The target was an HNH endonuclease from Bacteria, possibly one domain of the full protein.

Target sequence: MPIRAENRYFYPIDWPQLSRTIRFKRAKGRCETCGRRHLARVRVLPDGRWIDLAVGDAWRDRRGRHSAWPDIIEVSRGKISVVVLACCHRDRDPVNNHISNLAAWCQWCNLDADRPSQRRRAGMTIKMRRSIGDLFSGPYRRW

Starting binder, a nanobody numbered sequentially along its chain: QVQLQESGGGLVQAGGSLRLSCAASGNILLVRSRGWYRQAPGKEREFVAAIDSDGRTFYADSVKGRFTISRDNAKNTVYLQMNSLKPEDTAVYYCASATGEYWGQGTQVTVSS

The two are predicted to dock like this:
């Protein structure tokens, strides 16, 4: 997932490597909440149930637990999507890059984590950006 | 790449029994989980029963207690044992993969009163 331009200053210079480590070494290519595999094609129903089209072993709920089989009308309303894992901040604060605050989440679980509120671009965020925004000659890059 | 073939349909009197079979050939890993759907004339296709790769079974309310789904992994075949059949069970029965991507051609079940 591309980093939004206004948040780029908060990400460490090694973010691509850190993100890859979290998503593929720690999480082994699976969403850490629901288990969906990176780049898998899945059919997702309006109620959040899903099935992996390559494995086809069981219908699962939003959290990856076994769920009831849908009827044919429910399947027909499902949409096929490709799972994309992102390295996300659990507390939704891009400054906190401790590995315990990082999660490998699919797009559905990432969106669900934002549901209580949208993150605000507050003055605090601007102040934090300036505190970690580096000189161009420093160990960090702006991007 | 996968073929599903139903068999075992036919004509039976109300109260009778039939056993349907769904044999799989080709890349059977894509169809380890299978389900049965049925379609009566003029009606929409509806879910009947399913068995997943872990052996969990699922049944529509209209067939619970009368139908039993099972699997024989050695023959790559899923069975639907239909007991206490009613005229309302008359339909073409289809075997399908869990994903909805693979379907058999269907087998007719007719229950006479």
């Amino acid at each position: 997932m591309p980093i939004r331009a206004e948040n780029r200053y908060f990400y460490p210079i090694d973010w691509p490597q850190l993100s890859r480590t979290i998503r593929f070494k720690r999480a082994k290519g699976r969403c850490e909440t629901c288990g969906r595999r990176h780049l898998a094609r899945v059919r997702v129903l309006p109620d959040g149930r899903w099935i992996d089209l390559a494995v086809g072993d069981a219908w699962r709920d939003r959290r990856g637990r076994h769920s009831a089989w849908p009827d044919i009308i429910e399947v027909s309303r499902g949409k096929i999507s490709v799972v994309v894992l992102a390295c996300c901040h659990r507390d939704r604060d891009p400054v906190n890059n401790h590995i315990s605050n990082l999660a490998a989440w699919c797009q559905w679980c990432n969106l669900d984590a934002d549901r209580p509120s949208q993150r605000r671009r507050a003055g605090m965020t601007i102040k934090m950006r300036r505190s970690i925004g580096d000189l161009f000659s420093g160990p960090y890059r702006r991007w | 790449q996968v073929q599903l073939q139903e068999s075992g349909g036919g004509l039976v009197q109300a109260g009778g029994s039939l056993r349907l079979s769904c044999a799989a050939s080709g890349n059977i890993l894509l169809v380890r989980s299978r389900g049965w759907y049925r379609q009566a004339p003029g009606k929409e296709r509806e879910f009947v029963a399913a068995i997943d790769s872990d052996g969990r079974t699922f049944y529509a309310d209209s067939v619970k207690g009368r139908f039993t789904i099972s699997r024989d992994n050695a023959k790559n075949t899923v069975y639907l044992q239909m007991n206490s059949l009613k005229p309302e069970d008359t339909a073409v029965y289809y075997c399908a993969s869990a994903t909805g991507e693979y379907w058999g051609q269907g087998t007719q079940v007719t229950v006479s009163s």

Nothing here was measured in an assay: the structures, and the binding outcomes judged from them, all came from a structure prediction model.

Trial 1 combined two swaps in the starting design, S53→H in CDR2 and A98→I in CDR3. With both in place, binding was expected to decrease relative to the parent, so neither was kept. Binder S53 had rested against target D57, while binder A98 had lain against target W69 and made a backbone hydrogen bond to target W59. The double variant gave no pose clear enough to show what replaced those contacts. Both new side chains are much larger than the old ones, so crowding may have contributed, but the pair was never separated.

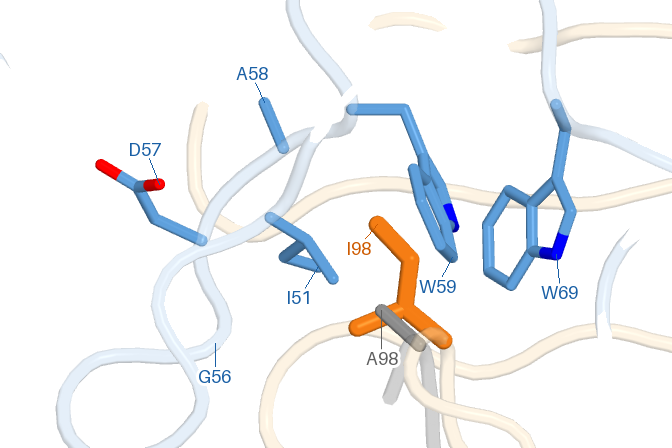
Close-up of A98→I, with the old side chain in gray, the new one in orange and target residues, including W59 and W69, in blue. In every panel, a dashed line is a polar contact in that particular model; the text counts only contacts that most of the models share.

Trial 2 made a single swap in CDR1, S33→E. It was evaluated for its effect on binding, and the predicted call was strongly unfavorable; the starting design remained the parent. Binder S33 had used its small side chain to hydrogen-bond the backbone of target D57, and it also touched target D57 and W69. The glutamate's own contacts could not be read with confidence. A likely reason for the drop is charge: the swap put a negative side chain where the parent had a neutral one, close to the acidic target D57.

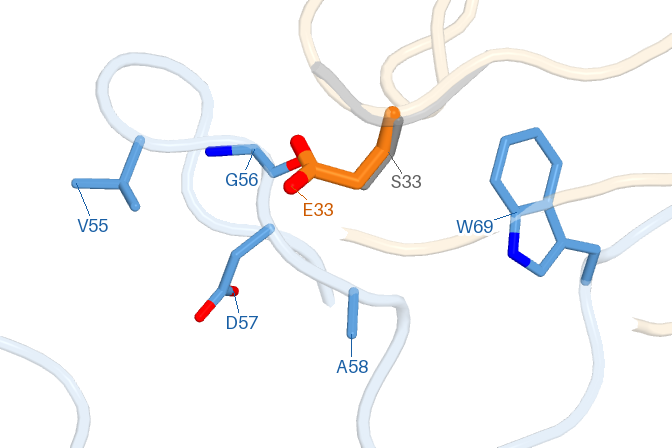
Close-up of S33→E, with target residues including D57 and W69.

Trial 3 changed R56→K in CDR2. For this variant, binding was expected to be on par with the parent's, and the swap was not carried forward. Binder R56 had hydrogen-bonded target H66 and lain against it. K56 kept the contact but not the hydrogen bond. Meanwhile the neighboring binder D52 picked up a hydrogen bond to target H66 and a contact with target A58. Those gains may have offset the loss, since lysine keeps arginine's positive charge and much of its length.

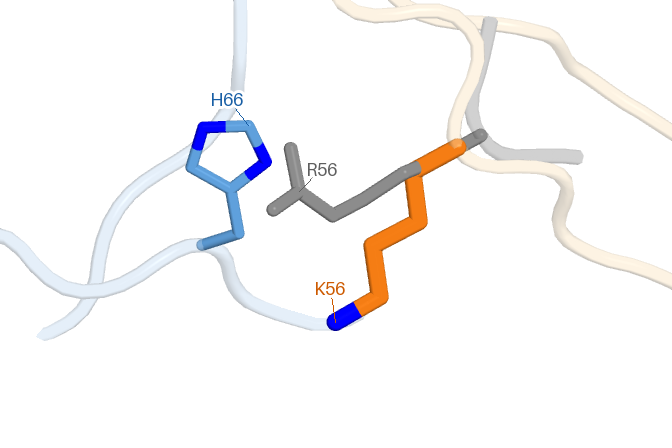
Close-up of R56→K beside target H66.

Trial 4 paired R34→V in CDR1 with A98→M in CDR3. Once both were considered, binding was expected to fall far below the parent's, and the parent stood. Binder R34 had only grazed target W69, whereas binder A98 had supplied the contact with target W69 and the backbone hydrogen bond to target W59. No trustworthy placement came out for either new residue. As in trial 1, a bulkier side chain had replaced the small alanine, which may have mattered, though the loss of R34 could have contributed too.

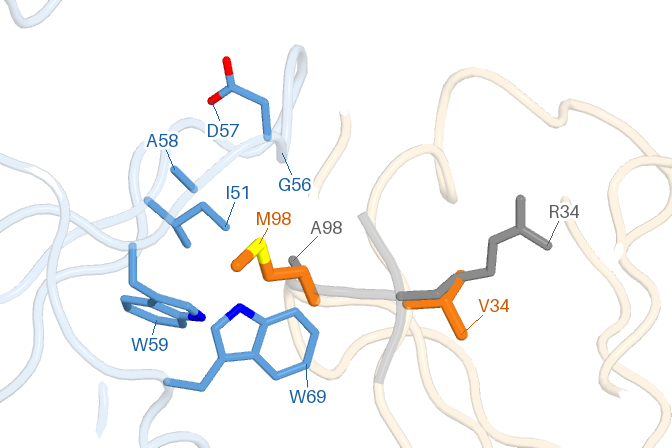
Close-up of A98→M and R34→V, with target residues including W59 and W69.

Trial 5 tested T99→P in CDR3. The predicted call on binding was strongly unfavorable, and the swap was dropped. Binder T99 had made a backbone hydrogen bond to target R43 while its side chain sat against target I51 and L53. The proline variant had no reliable pose, so the fate of those contacts is unknown. Proline's ring stiffens the backbone, which may have disturbed a position that bonds through its backbone.

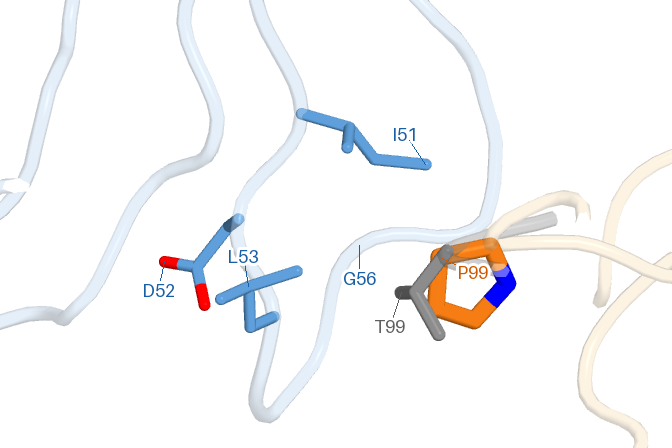
Close-up of T99→P, with target residues including I51 and L53.

Trial 6 joined G35→V in CDR1 to R56→T in CDR2. We would expect this variant's binding to be on par with the parent's, so the parent was left unchanged. Binder V35 gained a contact with target W69 that G35 had scarcely made, but binder S33 lost its own contact with that tryptophan. Binder T56 still touched target H66 without R56's hydrogen bond, and binder D52 again formed one to H66. Gains and losses may simply have balanced; the contacts do not show how much each swap contributed.

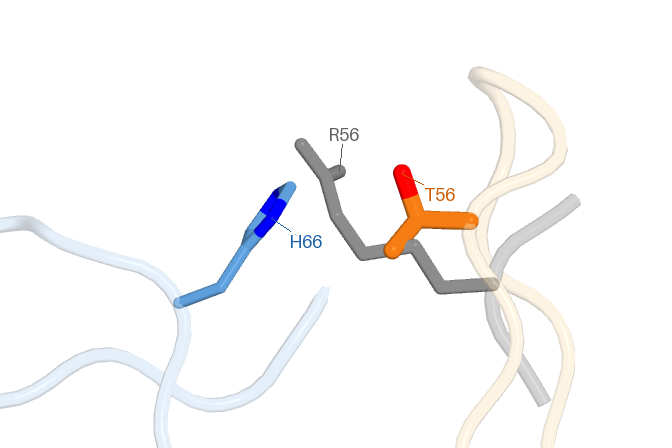
Close-up of R56→T beside target H66.

Trial 7 swapped E101→L in CDR3. With this change, binding was expected to increase relative to the parent, and E101→L was carried forward into a new parent. Binder E101 had made only slight contact with target L53; L101 lay firmly against it. The probable reason is polarity: a greasy leucine suits a greasy target leucine better than a charged glutamate does.

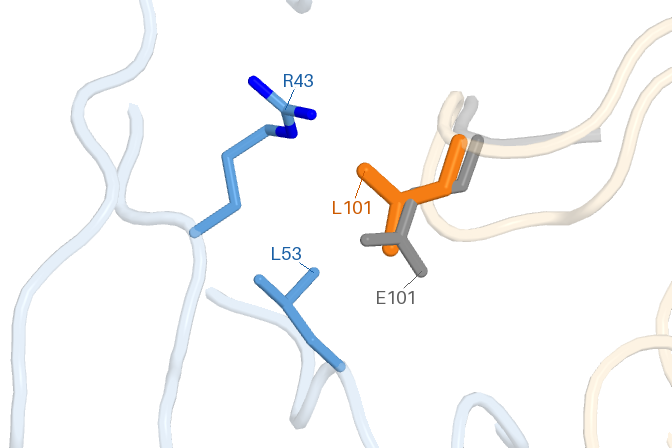
Close-up of E101→L, with target R43 and L53.

Trial 8, built on the L101 parent, combined I51→Y in CDR2 with T99→F in CDR3. Evaluated together, they drew a strongly unfavorable predicted call, and neither was retained. Binder I51 had been only a marginal neighbor of target W69. Binder T99 was the more engaged of the two, with its backbone hydrogen bond to target R43 and its contacts with target I51 and L53. The new side chains had no dependable placement. Two large aromatic rings had replaced smaller residues, so poor fit is a reasonable guess, but not one that can be assigned to either swap.

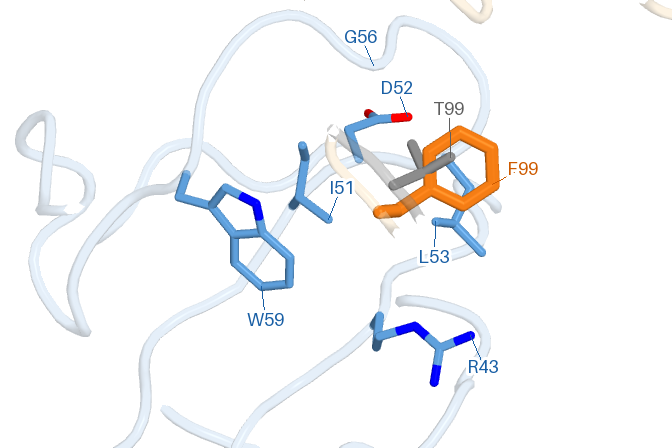
Close-up of T99→F, with target residues including R43, I51 and L53.

Trial 9 replaced F58→I in CDR2. For this variant we would expect binding to be weaker than the parent's, and F58 stayed. The phenylalanine had lain against target A68 and W69. Where I58 would sit was not clear from the model. Isoleucine is also greasy but lacks an aromatic ring, and losing a ring beside the target's tryptophan may explain the decline.

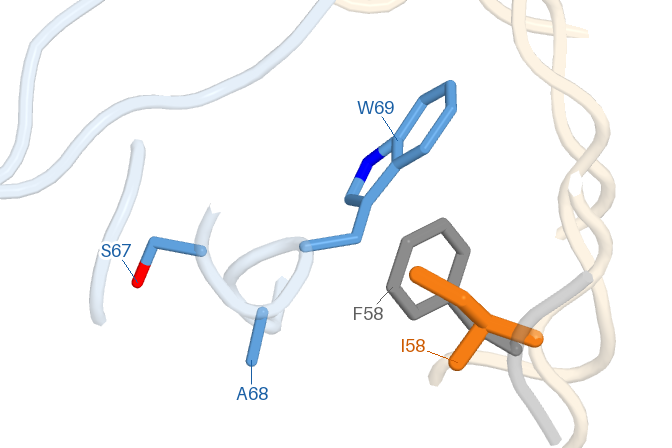
Close-up of F58→I, with target S67, A68 and W69.

Trial 10 changed L30→K in CDR1. Binding was expected to stay level with the parent's, and the swap was not adopted. Binder L30 had made only faint contact with target A54, and K30 did the same. With so little interface at this position, even a change from greasy to positively charged probably had little to act on.

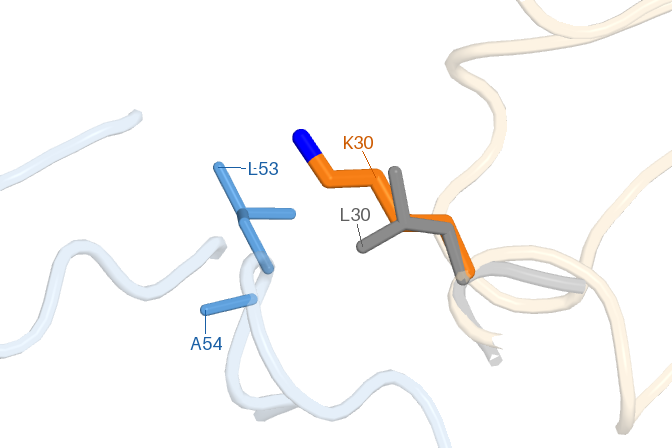
Close-up of L30→K, with target L53 and A54.

Trial 11 made two swaps in CDR1, L29→V and S33→D. The predicted call for the pair was strongly unfavorable, and the parent was unchanged. Binder L29 had merely skimmed target V55, but binder S33 held the hydrogen bond to the backbone of target D57 along with contacts to target D57 and W69. No settled pose emerged for the variant. Aspartate would again bring negative charge near the acidic D57, a plausible cause, though L29→V was changed at the same time.

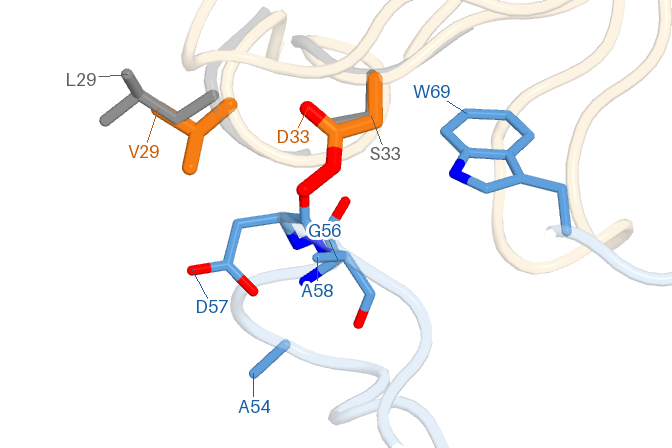
Close-up of S33→D and L29→V, with target residues including D57 and W69.

Trial 12 swapped D52→E in CDR2. Binding was expected to be stronger than the parent's, and E52 joined L101 in the new parent. Binder D52 had made only light contact with target D57, A58, H66 and W69. E52 lay against A58 and W69 and hydrogen-bonded H66 and W69. Elsewhere, binder R32 formed a salt bridge with target D57, binder S53 hydrogen-bonded D57, and binder F58 reached target S67. In exchange, binder Y37 lost its contact with target D71, and binder T99 its backbone hydrogen bond to target R43. Glutamate keeps aspartate's charge but is longer, which probably let it engage more fully.

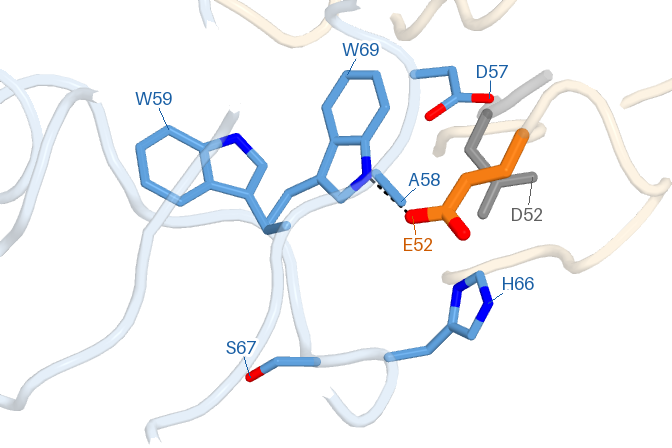
Close-up of D52→E, with target residues including A58, H66 and W69.

Trial 13 tried S33→P in CDR1 with S97→G in CDR3. Taken together, they were expected to decrease binding greatly relative to the parent, so both were left out. Binder S33 was still bonded to the backbone of target D57 and touching target D57 and W69, while binder S97 had only brushed W69. The variant's own contacts could not be established. Proline has no side-chain hydroxyl to replace serine's hydrogen bond, which may account for part of the loss.

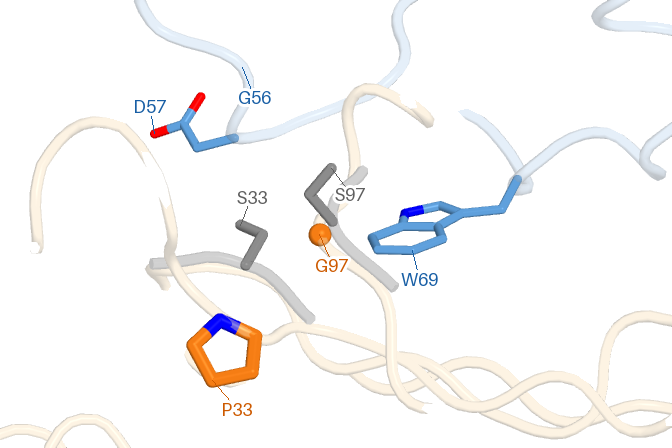
Close-up of S33→P and S97→G, with the variant laid onto the earlier design's pose near target G56, D57 and W69.

Trial 14 returned to CDR2 with E52→Y. The predicted call on binding was neutral, and E52 was kept. Y52 still lay against target A58 and W69, but exchanged E52's hydrogen bonds to target H66 and W69 for bonds to the backbone of target W59 and S67. Binder Y37 gained a hydrogen bond to W69 and lost the one to the backbone of target P70; binder D54 gained one to H66, and binder F58 lost its contact with S67. Tyrosine is both large and polar, so it may have filled the same role by a different set of bonds.

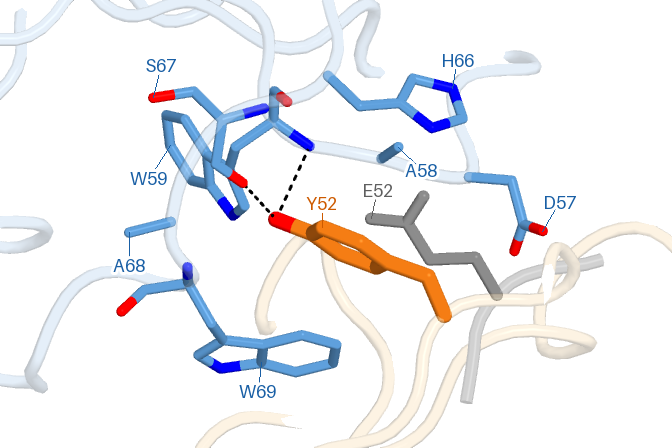
Close-up of E52→Y, with target residues including A58, W59, S67 and W69.

Trial 15 joined F58→H in CDR2 to G100→F in CDR3. We would expect this variant to bind more strongly than the parent, and both swaps were carried forward. Binder H58 kept the contact with target W69 but gave up those with target S67 and A68. Binder G100 had made no steady contact with the target; F100 lay against target P70, I72 and V75. The salt bridge from binder R32 and the hydrogen bond from binder S53, both to target D57, disappeared. The new greasy contacts from F100 may have outweighed these losses, but the two swaps were not tested apart.

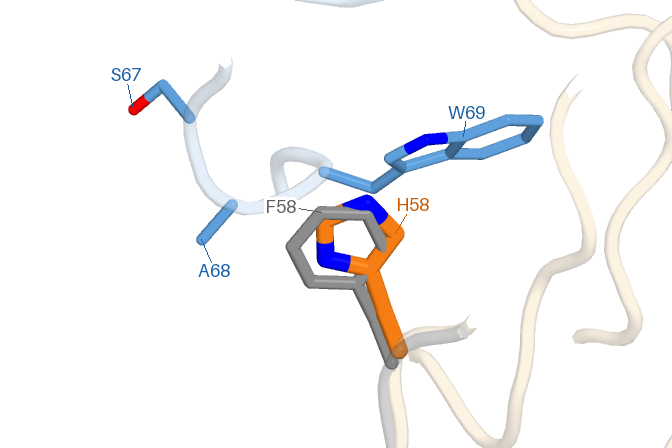
Close-up of F58→H, with target S67, A68 and W69.

Trial 16 paired S33→M in CDR1 with S53→T in CDR2. With both present, binding was expected to drop far below the parent's, and neither was kept. Binder M33 touched target G56, D57, A58 and W69, more residues than S33 had, but the hydrogen bond to the backbone of D57 was gone. Binder T53 touched D57 as lightly as S53 had. Binder E52 also lost its hydrogen bond to and contact with W69. Methionine cannot replace serine's hydrogen bond, and its extra contacts evidently did not compensate in the prediction.

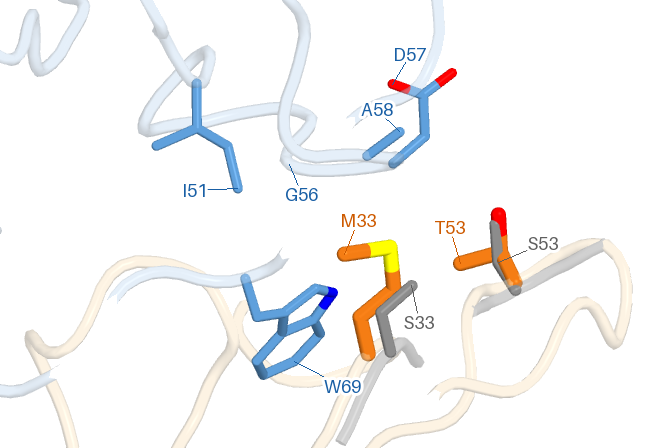
Close-up of S33→M and S53→T, with target residues including D57, A58 and W69.

Trial 17 swapped L29→F in CDR1. The predicted call on binding was neutral, and the parent stood. Binder L29 had lightly touched target V55; F29 lightly touched target A54 and V55. The larger ring gained little, probably because this position lies at the margin of the interface.

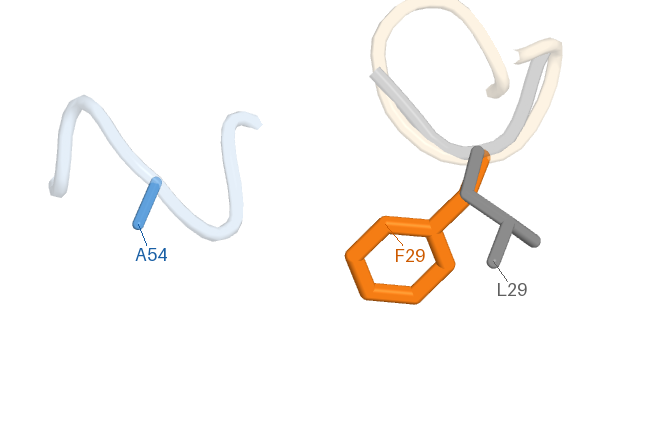
Close-up of L29→F beside target A54.

The best design overall was therefore the parent from trial 15, carrying D52→E, F58→H, G100→F and E101→L. Its predicted binding was far better than the starting design's, though its modelled interface was only moderately confident.

Final binder: QVQLQESGGGLVQAGGSLRLSCAASGNILLVRSRGWYRQAPGKEREFVAAIESDGRTHYADSVKGRFTISRDNAKNTVYLQMNSLKPEDTAVYYCASATFLYWGQGTQVTVSS

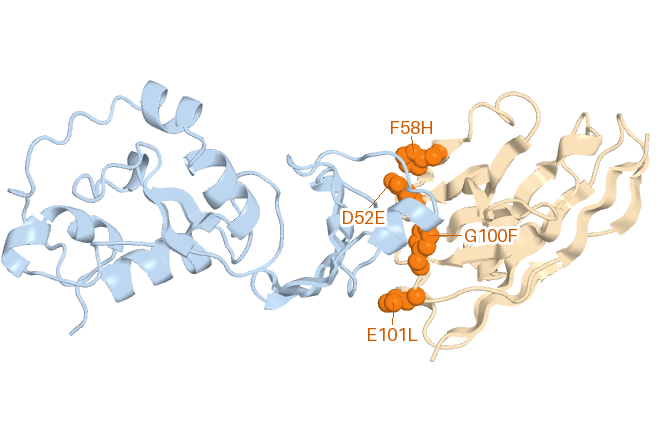
The whole final complex, with the target in pale blue, the binder in pale orange and the side chains that differ from the start shown as orange spheres.

The predictions favor a binder built around target W69, which in the final model touched binder S33, F47, A50, E52, H58 and A98. Position 33 favored a small serine able to hydrogen-bond the backbone of target D57. Glutamate alone was predicted far worse there, and aspartate, proline and methionine fared equally badly, each alongside another swap. Position 98 appeared to want a small residue, since both variants with bulkier ones lost ground, again in combinations. Threonine at 99 was best left alone: proline by itself was strongly disfavored, as was phenylalanine paired with I51→Y.

At position 52, a side chain long enough to lie against target A58 and W69 and also hydrogen-bond was favored; glutamate improved on aspartate, and tyrosine matched glutamate. Position 58 seemed to favor an aromatic ring against W69, as isoleucine was predicted worse, while histidine appeared in an improved pair. Greasy side chains suited the rest of CDR3: leucine at 101 beside target L53, and probably phenylalanine at 100 against target P70, I72 and V75. Positions 29, 30 and 56 were more forgiving, so changes there promise less. The main things to avoid are added negative charge near target D57, bulk at position 98 and any swap that gives up the hydrogen bond from S33.